User: The target is a putative zinc ribbon domain-containing protein from Bacteroidota, possibly just one domain of it, and the binder is a nanobody.

Target: MENKIICQSCGMPLDTEAVKGTEKNGLKSNEYCKYCYEDGTFKNPKMNLEDMENNVKNQMKKLELHEYAIQKAVNILPALKRWKSN

Starting design: QVQLVESGGGSVQAGGSLRLSCAASGNTSSIFYVGWFRQAPGKEREGVAALTTSDGTTYYADSVKGRFTVSLDNAKNTVYLQMNSLKPEDTALYYCAAVVKDGDSYYYGFPAKKYWGQGTQVTVSA

This is the structural model for those sequences.
């Protein structure tokens, strides 16, 4: 099984170049997705961990994903780079 | 766009088996989660079984665990629901739903879309 890199802000798999965010020099990020990170900065810089947890939970609930799938996605967030260091 | 077509429904006696199919067409490479749902007359729609396509993880409602199995045939873009030891309370209209990346997005809801099939009827007589 190949290791998948995931967005260190929201947990989204970065499985194509198109989902990757951009650094200030325009290169694709290998750490953050385009919905969290653009031009070297977070698009929602004032969002805290609880805000991200609630957002992920609410969006997955709208899609009617199984509760264990939602729990798994929320539970990885505290360990992501964005949230550990701030 | 993704289109989903369910098949395999029918009538069986309690204790019997059926296998439902959910054939996907269109932009199928963007599907990351497929769920089976059912709705009995006068009841709310409920999730029955689901599969995450990236790692094959499966999920089941407690009421069907051990009796139903969801699986994926990537070559045919088809998700199956094997239903064994059927009970009269399993009688319902069964739908599949696929959650897809919207363009190059993914399943945390940013921005993802859900597509539904038309449903296939399962009737289990006592």
């Amino acid at each position: 099984m190949e290791n998948k890199i995931i967005c260190q802000s929201c947990g989204m798999p970065l499985d194509t170049e198109a989902v990757k965010g951009t650094e200030k020099n325009g290169l694709k990020s290998n750490e953050y997705c385009k919905y969290c990170y653009e031009d070297g900065t977070f698009k929602n810089p004032k969002m805290n961990l609880e805000d991200m947890e609630n957002n992920v939970k609410n969006q997955m609930k709208k899609l009617e994903l199984h509760e264990y799938a939602i729990q798994k996605a929320v539970n990885i967030l505290p360990a992501l780079k964005r949230w550990k260091s701030n | 766009q993704v289109q989903l077509v369910e098949s395999g429904g029918g009538s069986v006696q309690a204790g019997g088996s059926l296998r439902l199919s959910c054939a996907a067409s269109g932009n199928t490479s963007s599907i990351f989660y497929v769920g089976w749902f059912r709705q009995a007359p006068g009841k709310e729609r409920e999730g029955v079984a689901a599969l995450t396509t990236s790692d094959g993880t499966t999920y089941y409602a407690d009421s069907v665990k051990g009796r139903f199995t969801v699986s994926l045939d990537n070559a045919k873009n088809t998700v199956y629901l094997q239903m064994n030891s059927l009970k009269p309370e399993d009688t319902a209209l069964y739908y599949c739903a696929a959650v897809v990346k919207d363009g190059d997005s993914y399943y945390y809801g940013f921005p993802a879309k859900k597509y539904w099939g038309q449903g296939t009827q399962v009737t289990v007589s006592a």

What is the site like?

Model: It spans loops and helices, with nonpolar target residues such as Met12, Tyr35 and Leu63 among charged ones such as Asp15, Glu64 and Lys72. Numbering runs sequentially along each chain, without an antibody scheme. All structures and binding outcomes here are computational estimates, and none has been measured.

User: What happens with glycine in place of the binder's Tyr33, tyrosine in place of Asp104 and glycine in place of Ser105?

Model: Tyr33, in CDR1, rests on target Leu65 and hydrogen-bonds to the His66 backbone; the other two, in CDR3, graze target Tyr35. Predicted binding is greatly reduced, and no reliable pose emerges. Losing the ring may matter, but the mutations cannot be separated.

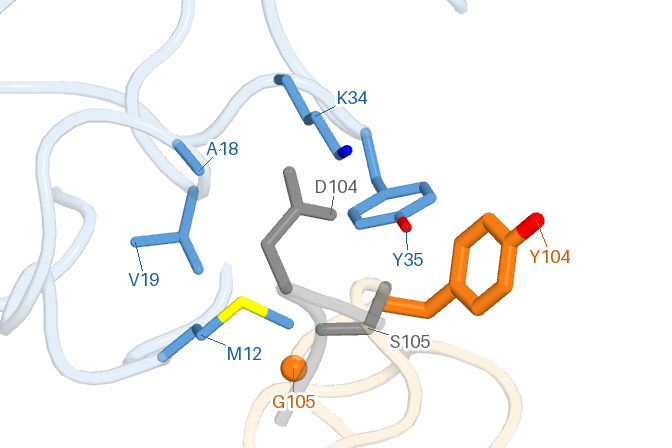
Tyrosine in place of Asp104 and glycine in place of Ser105, overlaid on the earlier pose near target Lys34 and Tyr35, with old side chains gray, new ones orange and target residues blue. Throughout, dashed lines are the polar contacts of just the one model drawn; only those that persist from model to model count as bonds in the text.

User: And phenylalanine in place of Tyr33, tyrosine in place of Asp104 and histidine in place of Tyr106?

Model: Binder Tyr106 has no stable contact, unlike Tyr33. This variant also ranks far worse, with no dependable pose. Phenylalanine lacks tyrosine's hydrogen-bonding hydroxyl, but both variants share Tyr104, which could equally be responsible.

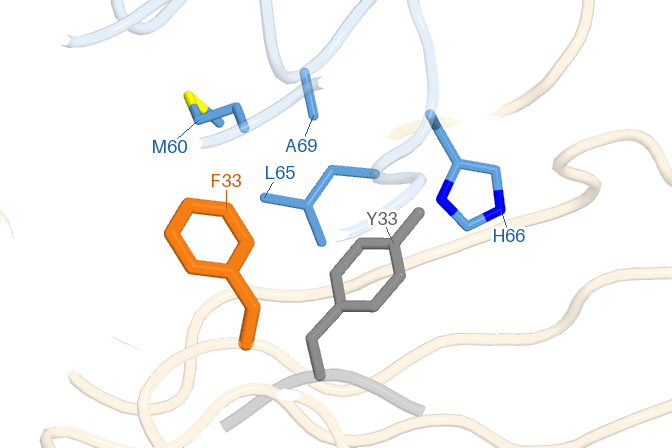
Phenylalanine in place of Tyr33, near target Leu65 and His66.

User: What about threonine in place of Tyr108?

Model: This CDR3 tyrosine only brushes target Gln59. The variant is expected to be a stronger binder and becomes the best design so far. Thr108 lightly touches target Tyr35, Asn44 and Asn55, and the pose shifts: binder Phe32 meets target Met12, binder Ser54's backbone bonds to target Lys4, and binder Val99 moves from target Leu63 to Leu65. The smaller side chain may let the nanobody settle differently.

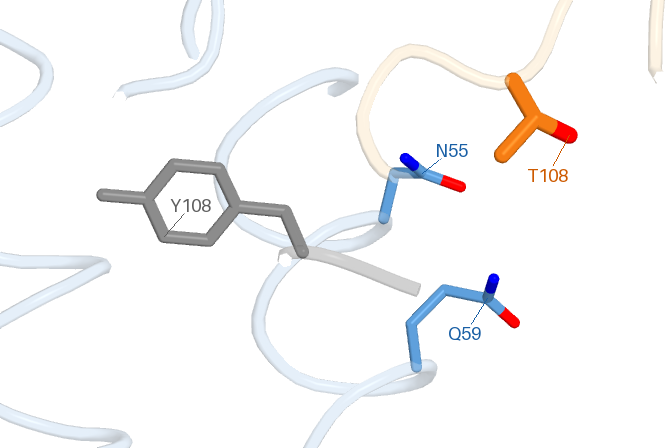
Threonine in place of Tyr108 near target Asn55 and Gln59, with the old binder overlaid on the new pose.

User: Keeping that, how about asparagine in place of Ser54, alanine in place of Gly103 and threonine in place of Phe110?

Model: Besides its backbone bond, Ser54 touches target Pro13. Gly103 grazes target Tyr35, and Phe110 lies against target Cys10, Met12, Val56 and Met60. Predicted binding is reduced. Asn54 touches target Lys4 and Ala103 gains backbone bonds to target Lys34 and Tyr35, but Thr110 hardly reaches the target. Uncovering that nonpolar patch is a plausible cost.

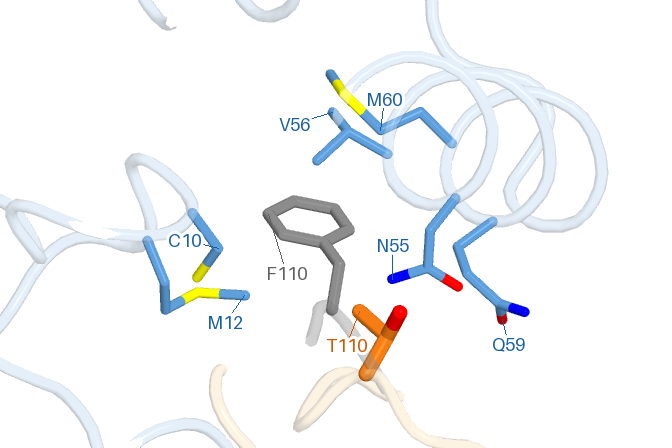
Threonine in place of Phe110, near target Cys10, Met12, Val56 and Met60.

User: Next, serine in place of Tyr59, tryptophan in place of Tyr106 and arginine in place of Tyr107?

Model: Tyr59, in CDR2, covers target His66, Tyr68 and Ala69. Tyr106 now touches target Lys43, and Tyr107 skims the same area. The variant ranks far worse and cannot be placed reliably. Tyr59's broad contact seems the likeliest loss, though it is not isolated here.

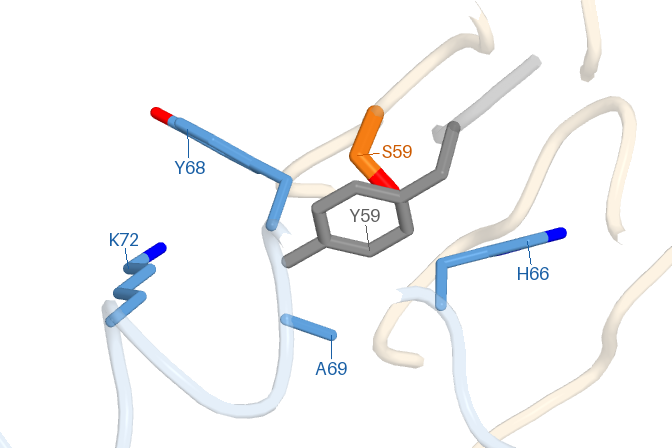
Serine in place of Tyr59, near target His66, Tyr68 and Ala69.

User: And leucine in place of Gly103 with phenylalanine in place of Pro111?

Model: Both sit by target Tyr35, the proline more snugly. This is expected to be a weaker binder. Leu103 reaches target Ala18 and Val19, and Phe111 adds target Met12, but binder Phe32, Ser54 and Lys101 lose contacts. Extra bulk may displace neighbouring parts of the interface.

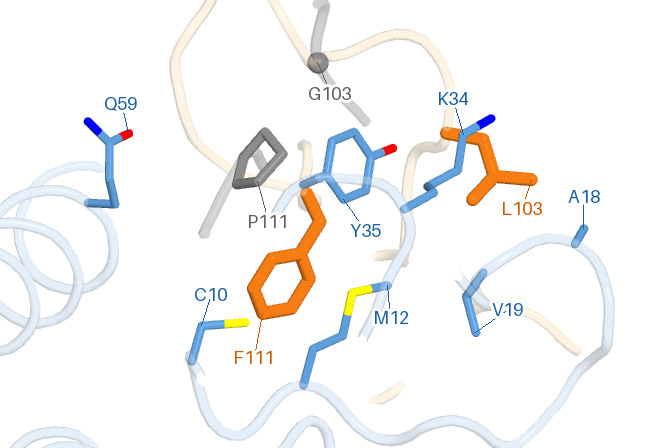
Phenylalanine in place of Pro111 and leucine in place of Gly103, near target Met12, Val19 and Tyr35.

User: What does aspartate in place of Thr52 do?

Model: This CDR2 threonine has no lasting contact. Predicted binding is essentially unchanged, so the mutation is not kept. Asp52 forms a salt bridge with target Lys72, which also gains a hydrogen bond from binder Tyr59. Binder Asp55 already pairs with that lysine, so another acid may add little.

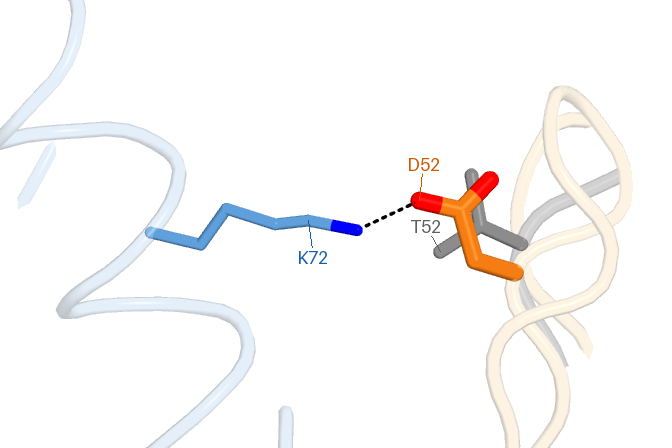
Aspartate in place of Thr52, near target Lys72.

User: And valine in place of Tyr59, alone?

Model: That replaces the ring covering target His66, Tyr68 and Ala69. Predicted binding is sharply reduced, with no trustworthy pose. The tyrosine itself evidently matters, probably because its broad, flat ring suits this surface better than a small branched side chain.

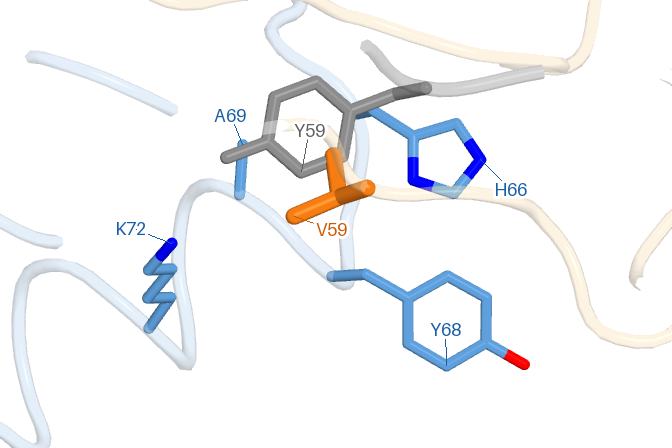
Valine in place of Tyr59, near target His66, Tyr68 and Ala69.

User: How about serine in place of Asp55 and proline in place of Lys114?

Model: Asp55 touches target Lys4 and pairs with Lys72. Lys114, in CDR3, pairs with target Glu64, leans on Leu63 and bonds to its backbone. The variant ranks far worse, and its placement is uncertain. Both charges are removed and proline constrains the backbone, so either mutation could be the cause.

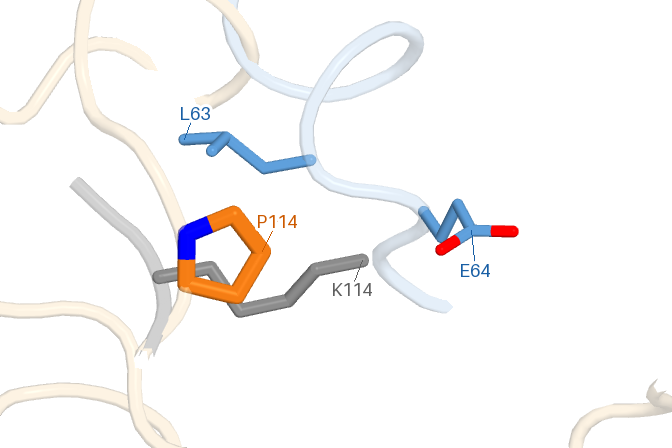
Proline in place of Lys114, overlaid on the earlier pose near target Leu63 and Glu64.

User: What about phenylalanine in place of Ser54 and aspartate in place of Ser105?

Model: Ser54 meets target Lys4 and Pro13, while Ser105 has no steady partner. The variant is expected to be a much stronger binder and is now the best design so far. Phe54 keeps the backbone bond and spreads over target Lys4, Ile6 and Pro13, although binder Phe32 leaves target Met12. Asp105 finds no partner, so the ring's nonpolar contact is the likelier explanation, though both changed together.

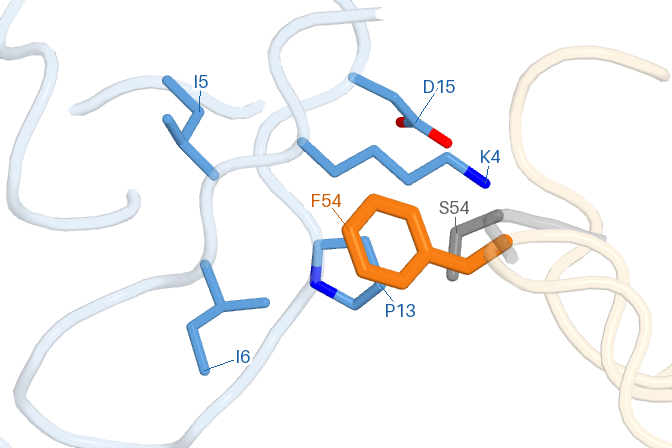
Phenylalanine in place of Ser54, near target Lys4, Ile6 and Pro13.

User: With both retained, what about arginine in place of Lys113?

Model: This CDR3 lysine just brushes target Leu63. The variant ranks about the same and is set aside. Arginine keeps the light touch and the positive charge, which may be why little changes.

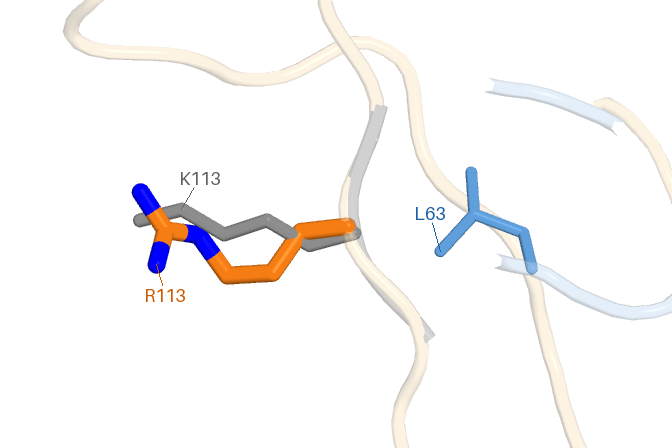
Arginine in place of Lys113, near target Leu63.

User: And tryptophan in place of Phe110?

Model: Phe110 now lies on target Cys10, Gly11, Met12 and Met60. Predicted binding is reduced. Tryptophan keeps those contacts, adds target Pro13 and Val56, and hydrogen-bonds to the Cys10 backbone. These contacts do not explain the decline; perhaps the larger ring fits less comfortably.

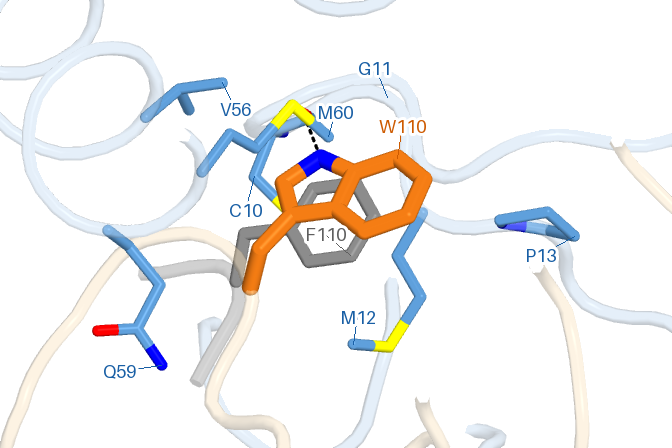
Tryptophan in place of Phe110, near target Cys10, Met12, Pro13 and Met60.

User: Now tryptophan in place of Tyr107, leucine in place of Phe110 and isoleucine in place of Ala112?

Model: Alongside Phe110's nonpolar contacts, Tyr107 skims target Lys43, Asn44 and Met47, and Ala112 grazes target Gln59 and Leu63. A much weaker binder is expected. Trp107 makes little contact and Ile112 presses on target Leu63. Leu110 touches target Cys10, Val56 and Gln59 but loses both methionines, possibly the main cost.

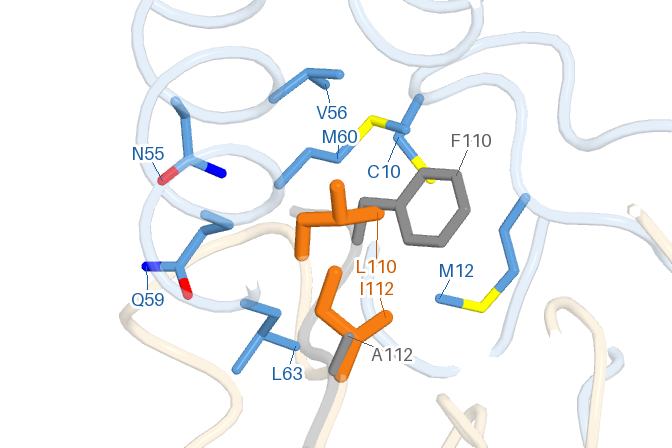
Leucine in place of Phe110 and isoleucine in place of Ala112, near target Cys10, Val56, Gln59 and Leu63.

User: What about glutamate in place of Lys113?

Model: The lysine's only contact is that faint one with target Leu63. This variant ranks far worse. Glutamate touches Leu63 just as lightly, so contacts offer no explanation. Since arginine is tolerated, charge is the suspect, perhaps through repulsion from target Glu64.

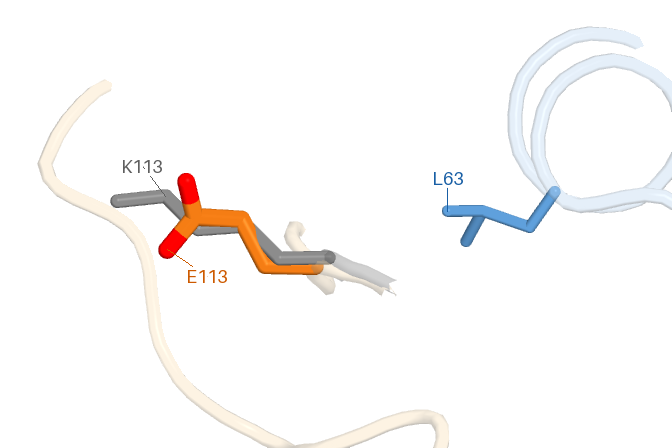
Glutamate in place of Lys113, near target Leu63.

User: And isoleucine in place of Tyr59, methionine in place of Gly103 and threonine in place of Pro111?

Model: Tyr59 covers target His66, Tyr68 and Ala69, and the other two flank target Tyr35. Predicted binding is greatly reduced. Ile59 keeps those partners and Met103 meets target Tyr35, but Thr111 leaves it. The pose shifts, separating framework residues Phe37 and Arg45 from target Glu64 and breaking binder Tyr33's bond to target His66. Those losses may outweigh binder Phe54's new contacts with target Ala73 and Ile76.

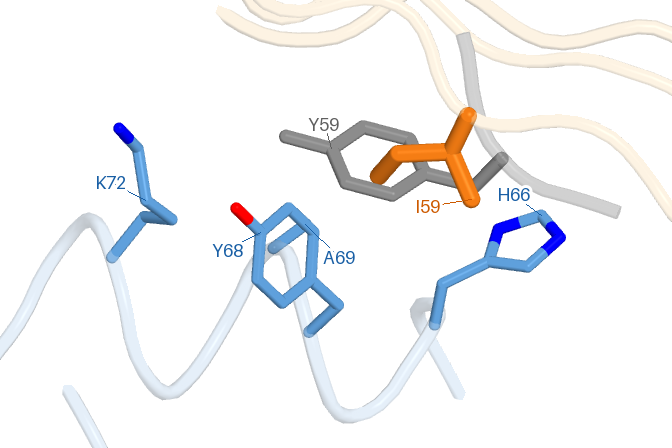
Isoleucine in place of Tyr59, near target His66, Tyr68 and Ala69.

User: How about aspartate in place of Thr52, glutamate in place of Asp102 and arginine in place of Lys113?

Model: Thr52 has no steady contact, Asp102 grazes target Tyr35, and Lys113 grazes target Leu63. Predicted binding is improved, making this the best design so far. Asp52 and binder Tyr59 again engage target Lys72, while Glu102 and Arg113 stay peripheral. Asp52 and Arg113 were each neutral alone, so the gain may come from Glu102, the combination, or Asp52 suiting the newer design.

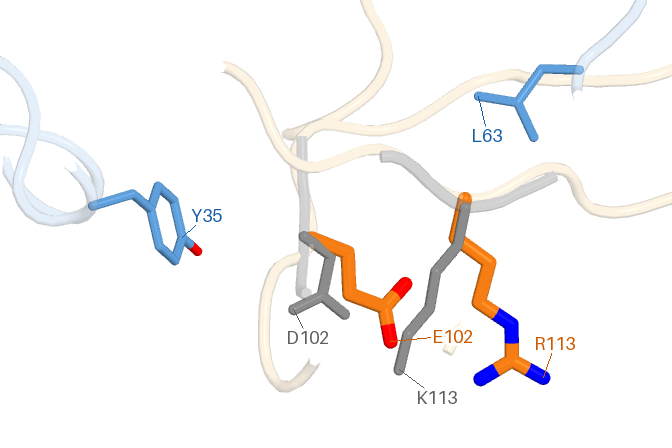
Glutamate in place of Asp102 and arginine in place of Lys113, near target Tyr35 and Leu63.

User: From there, what does leucine in place of Phe54 do?

Model: Phe54 spans target Lys4, Ile6, Pro13 and Asp15, with a backbone bond to Lys4. The variant is expected to be a far weaker binder. Leucine retains only Pro13, while binder Thr57 loses its bond to target Lys72 and binder Phe110 loses target Gly11 and Gln59. The aromatic ring seems to steady the wider interface.

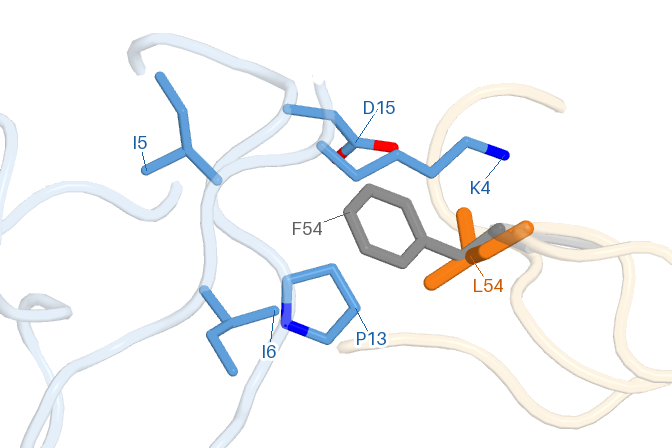
Leucine in place of Phe54, near target Lys4, Ile6, Pro13 and Asp15.

User: Which design comes out best overall?

Model: The one carrying Asp52, Phe54, Glu102, Asp105, Thr108 and Arg113. It ranks far better than the start, with a confidently predicted interface.

Final design: QVQLVESGGGSVQAGGSLRLSCAASGNTSSIFYVGWFRQAPGKEREGVAALDTFDGTTYYADSVKGRFTVSLDNAKNTVYLQMNSLKPEDTALYYCAAVVKEGDDYYTGFPARKYWGQGTQVTVSA

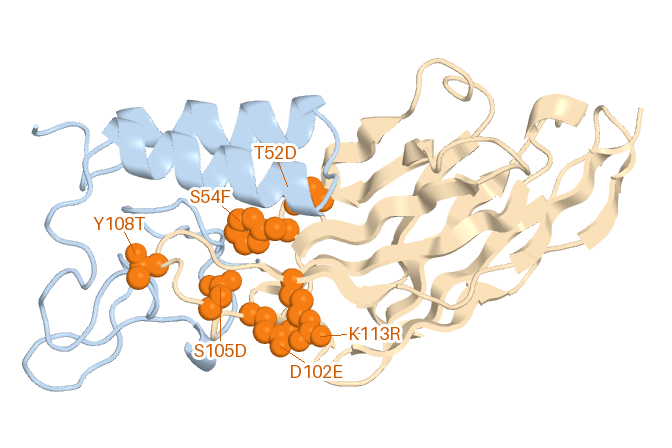
The final complex, with the target pale blue, the binder pale orange and side chains that differ from the start as orange spheres.

User: So what does this target want from a binder?

Model: The predictions favor aromatic side chains of the right size: binder Phe54 over target Lys4, Ile6 and Pro13, binder Tyr59 over target His66, Tyr68 and Ala69, and binder Phe110 over target Cys10, Met12 and Met60. They also prefer threonine to tyrosine at binder position 108.

Complementary charges surround these contacts in the model. Binder Asp52 and Asp55 pair with target Lys72, binder Arg45 and Lys114 with target Glu64, and binder Lys101 with target Asp15. Binder position 113 appears to suit lysine or arginine. Binder Tyr33, Gly103 and Pro111 look worth keeping, though they were only changed in combinations.

The predictions argue against smaller nonaromatic replacements for the binder's Phe54, Tyr59 and Phe110, against tryptophan at 110, and against glutamate at 113, even where a replacement adds contacts or leaves them intact.